Minibinder variants against coatomer subunit zeta

The target is coatomer subunit zeta from Kickxellomycotina, a small component of the COPI vesicle coat. Its binding site spans the N-terminal loop, an acidic stretch with hydrophobic residues beside it, and helical surfaces running toward the C-terminus. The binder has 93 residues and meets this site with three helices.

Target sequence: MVNLSLYTVRAIVMLDNEGNRLLAKYYSREQGTPMSHKTTKEQKRFESDLFSKTRKSTSEIILYEGQTVVFKYVNDVYFYLIGNPEENELLLSSVLNGLVEAISLLLKHNLDKRSLLDNLDMVVIALDEAIDDGIALETDPNVIASNVSKRGMDTIDVSLGDINEQSIMDAYKHVKDRINLALLR

Starting binder sequence: GAEKRRIERLMNEMADIIERFMERHKNASLRDPPGVLLKRTAMARIIARFLERVRAAGIDDDNPAWLDVRRKSLEYLDFVDGFIERYQEAKRQ

A model of the two together, with the target as the first chain:
């Protein structure tokens, strides 16, 4: 069955154990689909409601304001992934779990409010490697974490690119062949 | 029917996603070529899976939505190949 939506993720929100924002990204869409929570005020209300509804929940998934919300509590941080209401909840959960695990790897398994705030630059990079404009690019936590480490090395000269270059080129060639094959009719 | 129209809508959406991705990422730096290529390969994977599913659904080769997403997919490959060529040329310097 063909997936109904390519825009899997509408927002990613991280709150502390008092419901205060640590980090949030709300993805906008330009093709006539209504954007949710465009103003800071709307976002803060939504986040307050999420925290209120989820801190005592026995479930890791809720439907709220016509959106599927998957969430995960790790130490003193609540992670929320907001998705299209027609999206498969298991897919949304895998995106969230992959991202949280990637952040955990990057923080040497010391994921809490303090280390997240101390390493926000890395966390933002991890978000951008996993999700691009609401499209889940990668859900494998090891790949996400590896990509973040490579971006932290972006002042490295061209010669270090040679170490990883062959496997990356081979991966692209394989996908290019898949695309060309799918286009044959 | 309704399934065909849904797939056509998804094809139009994919073509738009491809075009917007290329526009957002058109000014890729040569400071981190492996990172740029990994991200572009991840997008290529999404395109490949989508095209494979549409092929399996049996949409006609002359369907306008199919022709549009096919054209955008080929443009995407040129977009990635162009970056690879620039990177390989820079390495020779």
């Amino acid at each position: 069955m063909v997936n109904l939506s390519l825009y899997t993720v509408r927002a990613i929100v991280m709150l502390d154990n008092e419901g205060n924002r640590l980090l949030a990204k709300y993805y906008s869409r330009e093709q006539g689909t209504p954007m949710s929570h465009k103003t800071t005020k709307e976002q803060k209300r939504f986040e307050s409601d999420l925290f209120s509804k989820t801190r005592k929940s026995t479930s890791e998934i809720i439907l709220y304001e016509g959106q599927t919300v998957v969430f995960k509590y790790v130490n003193d941080v609540y992670f929320y992934l907001i998705g299209n209401p027609e999206e498969n909840e298991l897919l949304l959960s895998s995106v969230l779990n992959g991202l949280v695990e990637a952040i955990s790897l990057l923080l040497k398994h010391n994921l809490d409010k303090r280390s997240l705030l101390d390493n926000l630059d890395m966390v933002v990079i991890a978000l951008d490697e996993a999700i691009d404009d609401g499209i889940a690019l990668e859900t494998d936590p090891n790949v996400i974490a590896s990509n973040v480490s490579k971006r932290g090395m972006d002042t490295i000269d061209v010669s270090l690119g040679d170490i990883n270059e062959q496997s990356i080129m081979d991966a692209y060639k394989h996908v290019k062949d898949r695309i060309n094959l799918a286009l044959l009719r | 029917g309704a399934e065909k129209r849904r797939i056509e809508r998804l094809m139009n959406e994919m073509a738009d996603i491809i075009e917007r991705f290329m526009e957002r990422h058109k000014n890729a730096s040569l400071r981190d070529p492996p990172g740029v290529l990994l991200k572009r390969t991840a997008m290529a994977r999404i395109i490949a899976r989508f095209l494979e599913r549409v092929r399996a659904a049996g949409i006609d080769d002359d369907n306008p939505a199919w022709l549009d997403v096919r054209r955008k997919s080929l443009e995407y490959l040129d977009f990635v190949d162009g970056f690879i060529e620039r990177y390989q040329e820079a390495k020779r310097q």

All structures and changes in binding described here are computed, and none has been checked by experiment. Each trial is made on the best design so far, called the parent, and is compared with it.

Trial 1 is Leu77→Ile in binder helix 3, where the leucine lies against target Tyr172, Lys176 and Ile179. The predicted interface is about as good as the parent's, so the parent stays. Isoleucine keeps the backbone hydrogen bond to target Tyr172 and still meets the other two residues, which apparently suffices despite less packing against the tyrosine.

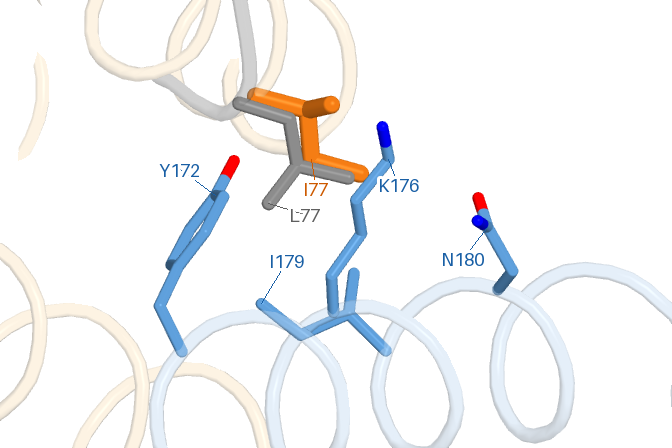
Leu77→Ile beside target Tyr172, Lys176, Ile179 and Asn180, with the old side chain gray, the new one orange and target residues blue. Only one of the repeated predictions is pictured each time, with dashes for its possible hydrogen bonds; the description keeps to bonds found in a majority of the models.

Trial 2 is Arg55→Lys in helix 2. The arginine rests on target Ala182 and Arg185 and hydrogen-bonds to the backbone of target Leu181. The replacement has little effect on predicted binding and is not kept. Lysine bonds to the backbone of target Leu181 and Leu184, suggesting that either long, positive side chain can serve this helix end.

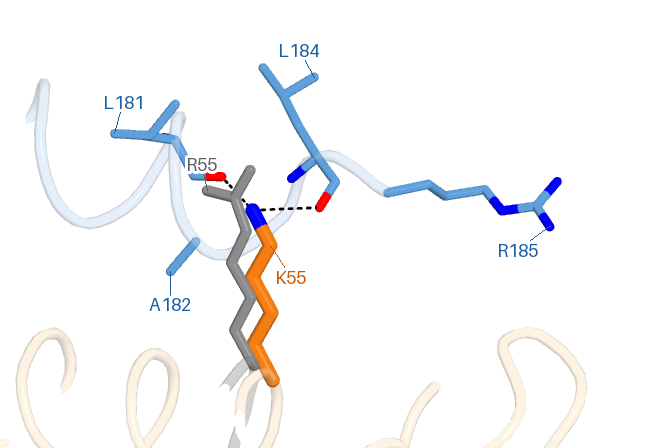
Arg55→Lys with target Leu181, Ala182, Leu184 and Arg185.

Trial 3 is Met14→Ile, at a helix 1 position touching target Leu6. The variant is expected to bind on par with the parent, which stays. Isoleucine covers the same leucine, and binder Ile46 now reaches it too, so one hydrophobic side chain seems to stand in for the other.

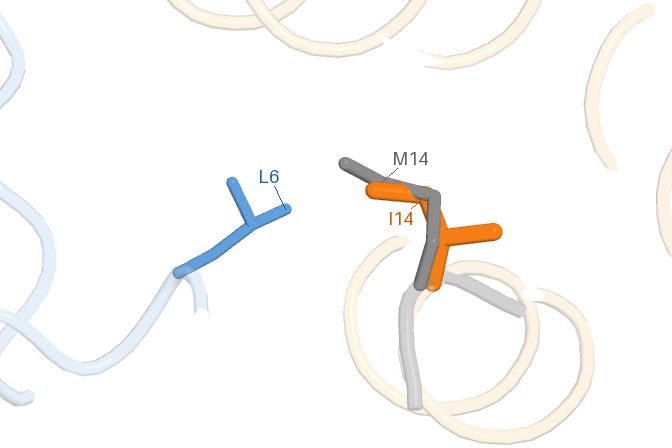
Met14→Ile with target Leu6.

Trial 4 is Leu38→Ser in helix 2, where the leucine sits against target Ile168. The predicted outcome is a gain of affinity, and the variant becomes the parent. Serine only grazes target Asn147 and Ile168, so the contacts do not readily explain the gain. A small polar residue may suit the neighborhood of the asparagine better than a bulky hydrophobic one.

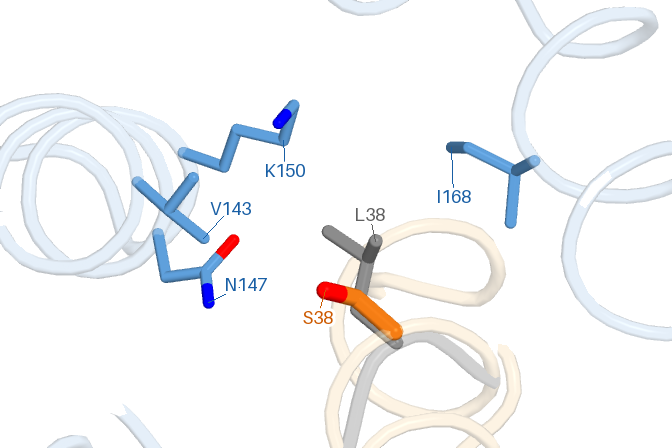
Leu38→Ser among target Val143, Asn147, Lys150 and Ile168.

Trial 5 is Gly35→Ala, at a helix 2 position with no lasting target contact. When it is modeled, the complex is stabilized, and the replacement is carried forward. The added methyl group meets target Asn147. Alanine also favors a helix more than glycine does, so both packing and a steadier backbone may contribute.

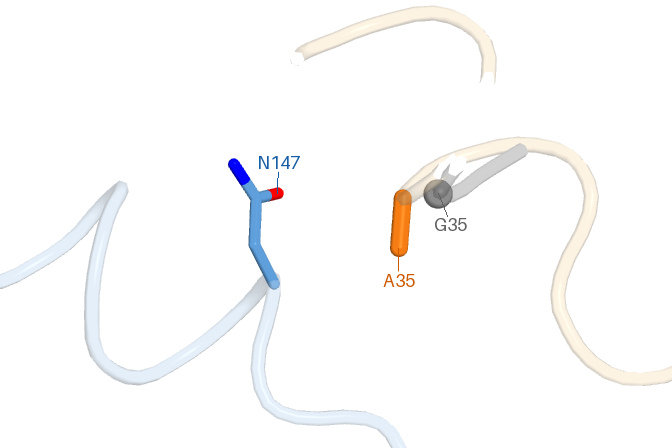
Gly35→Ala with target Asn147.

Trial 6 pairs Glu13→Val in helix 1 with Ala42→Leu in helix 2. The glutamate lies along target Leu6 and Tyr7, and the alanine against target Leu137. With both replacements, the binder's hold is predicted to loosen greatly, and neither is kept. Valine makes no stable contact, leucine only brushes target Glu129, and binder His25 loses its hydrogen bond to target Asp132. Valine may be too short or leucine too large, but their effects cannot be separated.

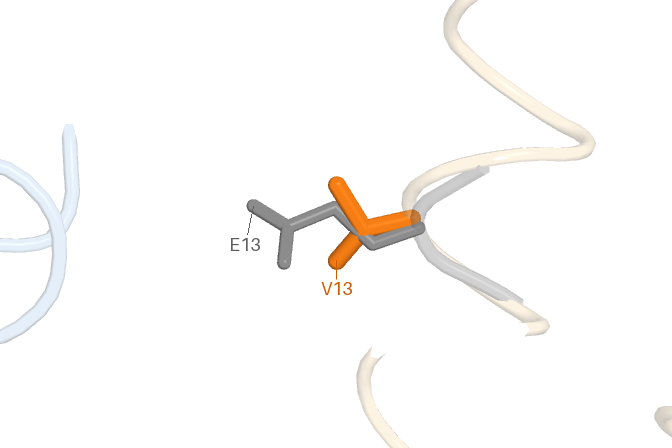
Glu13→Val, with the old binder laid onto the new pose and no target residue near enough to draw.

Trial 7 is Arg53→Glu in helix 2, where the arginine makes only glancing contact with target Val2 and Asn3. The computed interface is better than the parent's, and this variant takes its place. Glutamate settles against target Leu4. The shorter, oppositely charged side chain may fit the N-terminal loop more comfortably, although it forms no salt bridge there.

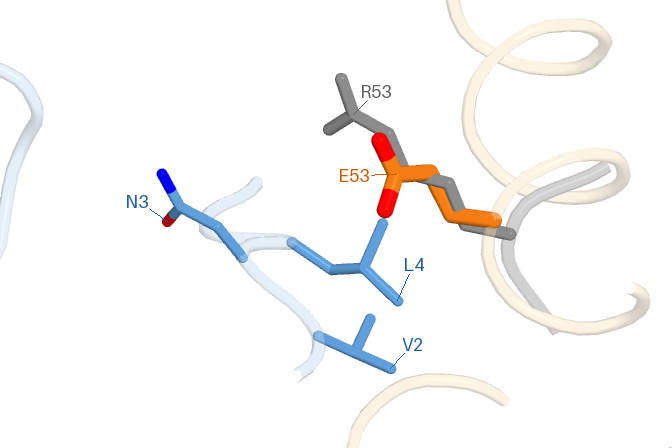
Arg53→Glu with target Val2, Asn3 and Leu4.

Trial 8 is Ser73→Tyr in helix 3, where the serine is just within reach of target Ile179 and Leu183. The replacement sharply weakens predicted binding and is dropped. Tyrosine presses on both residues, but binder Leu77, Leu74 and Arg55 lose their packing on target Ile179, Leu183 and Arg185, respectively. The ring probably wedges apart surfaces that already fit.

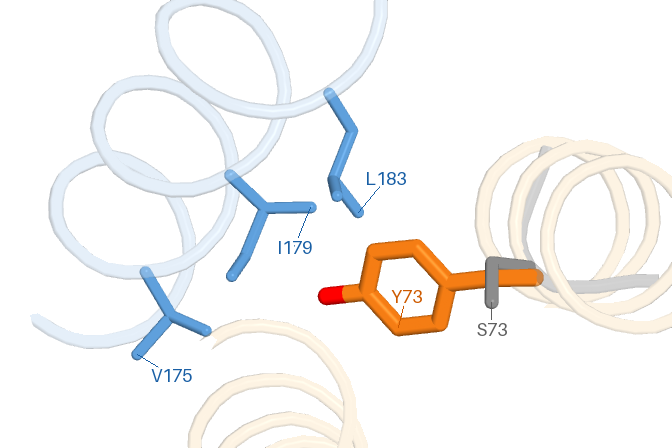
Ser73→Tyr with target Val175, Ile179 and Leu183.

Trial 9 is Ile46→Leu, at a helix 2 position resting on target Leu137. Binding is expected to roughly match that of the parent, which is retained. Leucine makes only faint contact with target Ile135, suggesting that the exact packing here matters little.

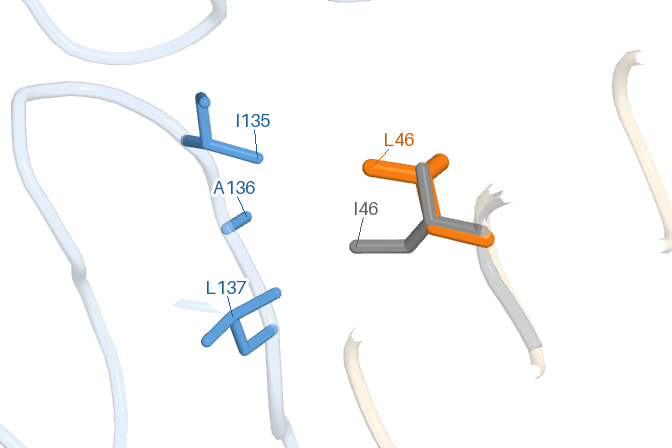
Ile46→Leu with target Ile135, Ala136 and Leu137.

Trial 10 is Ala44→Ser in helix 2, where the alanine meets target Val175. The prediction is essentially no change in affinity, and alanine stays. Serine touches the same valine, probably because it is small enough to occupy much the same space.

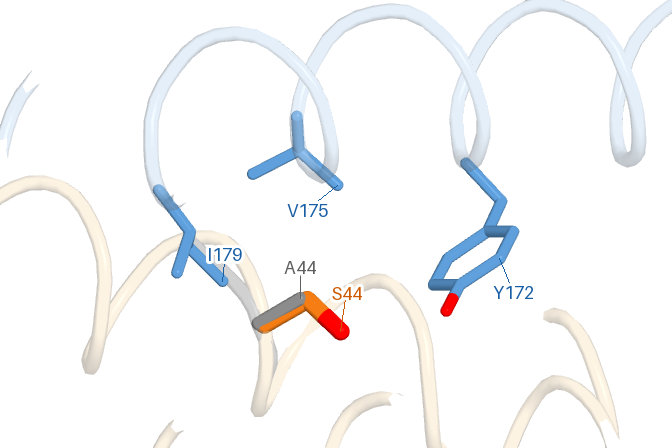
Ala44→Ser with target Tyr172, Val175 and Ile179.

Trial 11 is Val80→Glu in helix 3, where the valine leans on target Tyr172. The modeled complex is largely unaffected, and the parent stands. Glutamate keeps the contact, perhaps laying its methylene groups on the ring while its charge faces water.

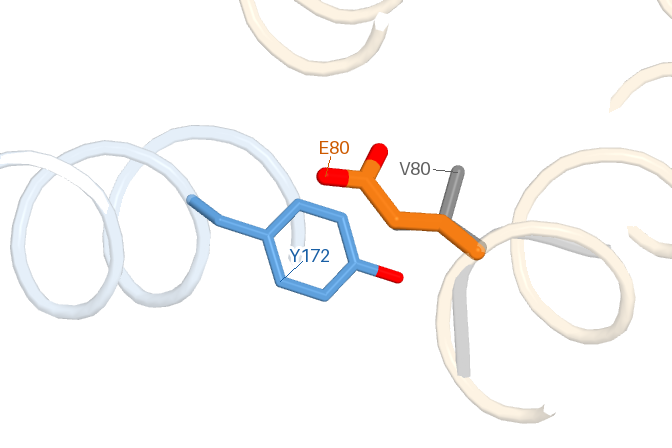
Val80→Glu with target Tyr172.

Trial 12 is Arg24→Asn in helix 1, where the arginine forms salt bridges with target Asp132 and Asp133. With asparagine present, the binder's grip is predicted to stay about the same, so the parent remains. Asparagine hardly reaches target Asp133, but binder Arg20 gains a salt bridge to that residue, which may offset part of the loss.

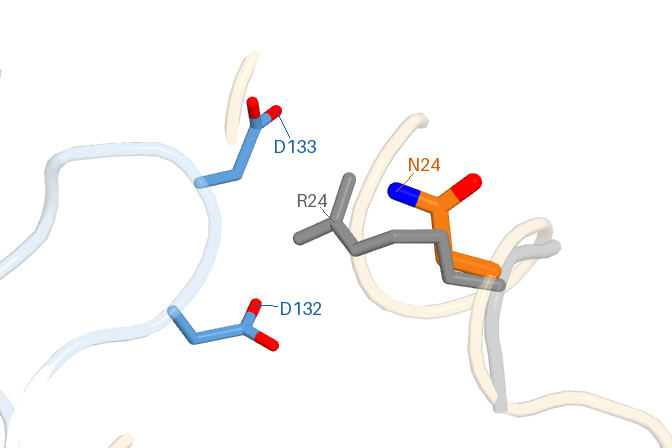
Arg24→Asn with target Asp132 and Asp133.

Trial 13 is Arg24→His, replacing the same bridge-forming arginine. The predicted interface is worse than the parent's, and the variant is set aside. Histidine only skims target Asp132, while binder Arg20 again bridges to target Asp133. Since asparagine gives up the same salt bridges without a penalty, their loss alone does not explain this result.

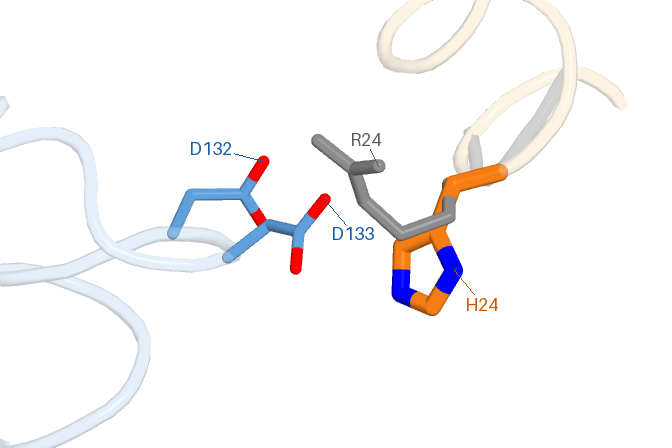
Arg24→His with target Asp132 and Asp133.

Trial 14 is Ile17→Leu in helix 1, where the isoleucine nestles among target Leu6, Tyr7 and Ile135. The replacement leaves computed binding much as it is and is not adopted. Leucine reaches the same residues, so this hydrophobic patch seems to accept either shape. Elsewhere, binder Lys39 trades its salt bridge with target Asp132 for contact with target Glu129.

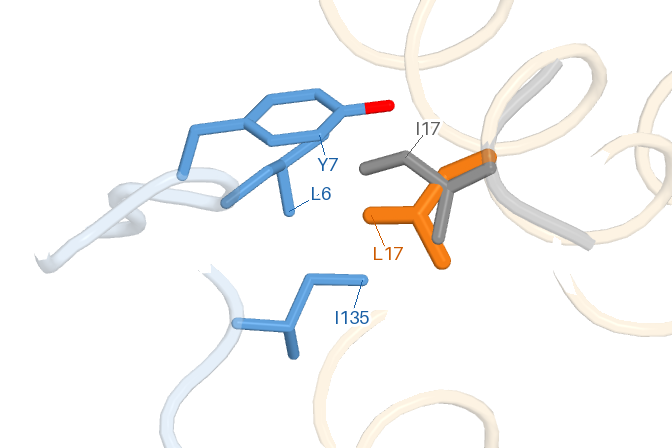
Ile17→Leu with target Leu6, Tyr7 and Ile135.

Trial 15 is Arg24→Pro, again at the arginine paired with target Asp132 and Asp133. The variant is expected to bind about as well as the parent, which stays. Proline has no persistent target contact, and binder His25 and Lys39 lose their bonds to target Asp132. Binder Lys26, however, now bridges both aspartates. Proline may reshape this part of the helix so that another positive residue takes over.

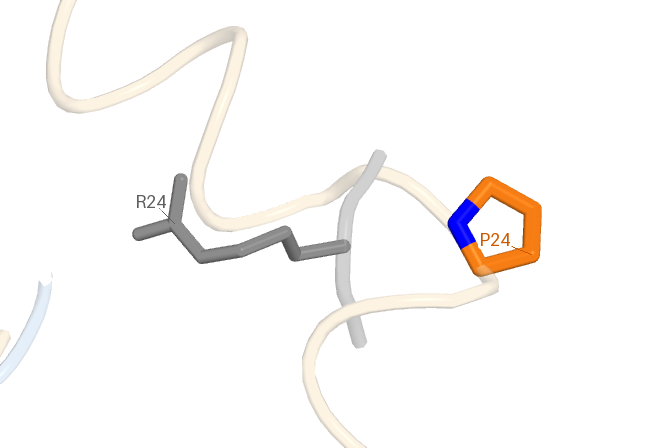
Arg24→Pro, with the old binder laid onto the new pose and no target residue near enough to draw.

Trial 16 combines Pro33→Phe and Ile47→Val in helix 2. The proline has no regular target contact, while the isoleucine touches target Ile179. A gain of affinity is predicted, and both replacements pass into the parent. Phenylalanine lies against target Met169, and valine keeps the contact with target Ile179. Aromatic rings pair well with methionine, and valine may ease a tight fit, but neither replacement is tested alone.

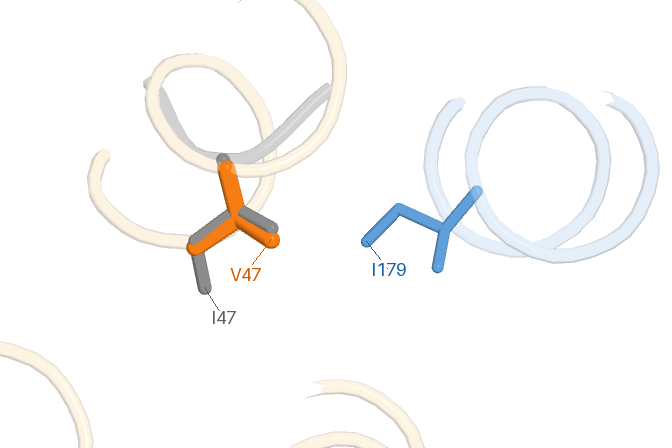
Ile47→Val with target Ile179.

Trial 17 is Leu51→Phe in helix 2, where the leucine contacts target Leu183. In the model the complex is about as stable as before, and leucine stays. The ring meets the same residue, which may be all this position requires. Other changes may cancel out: binder Asp61 gains a salt bridge to target Arg185, for example, while binder Phe50 leaves target Leu6.

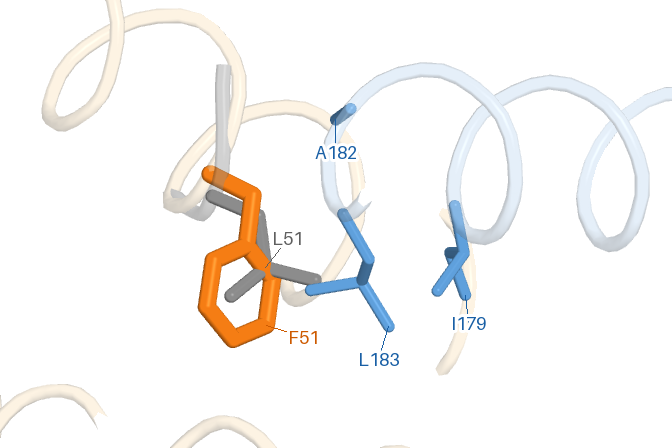
Leu51→Phe with target Ile179, Ala182 and Leu183.

The best design comes from trial 16 and carries Pro33→Phe, Gly35→Ala, Leu38→Ser, Ile47→Val and Arg53→Glu, all in helix 2. It is predicted to bind far better than the start, and its interface is modeled with confidence.

Final binder sequence: GAEKRRIERLMNEMADIIERFMERHKNASLRDFPAVLSKRTAMARIVARFLEEVRAAGIDDDNPAWLDVRRKSLEYLDFVDGFIERYQEAKRQ

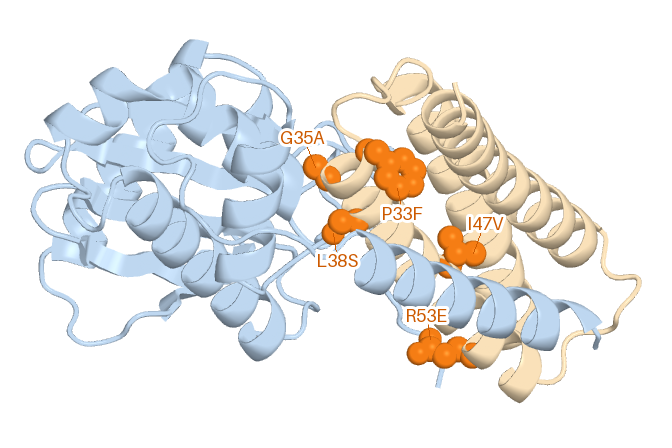
The final complex, with the target pale blue, the binder pale orange and side chains that differ from the start as orange spheres.

The predictions favor a binder that covers the target's C-terminal helix, from Ile168 to Leu183, with closely fitted, mostly hydrophobic side chains. Binder Phe33, Leu37, Thr41, Ala44, Val47, Leu51 and Leu77 supply much of this surface, flanked by salt bridges from Glu52, Asp81 and Lys91 to target Arg178, Lys176 and Glu165, respectively. Beside target Asn147, small residues are preferred: in the final model binder Ala35 rests against it and Ser38 hydrogen-bonds to it.

At the target's N-terminal loop, the models favor glutamate over arginine at binder position 53 and accept the hydrophobic residues tried at 14 and 17. Target Asp132 and Asp133 draw positive side chains, though these need not include binder Arg24. Conservative hydrophobic replacements alone generally change little. The predictions argue against a bulky ring at binder position 73, histidine at 24, and valine at 13 combined with leucine at 42.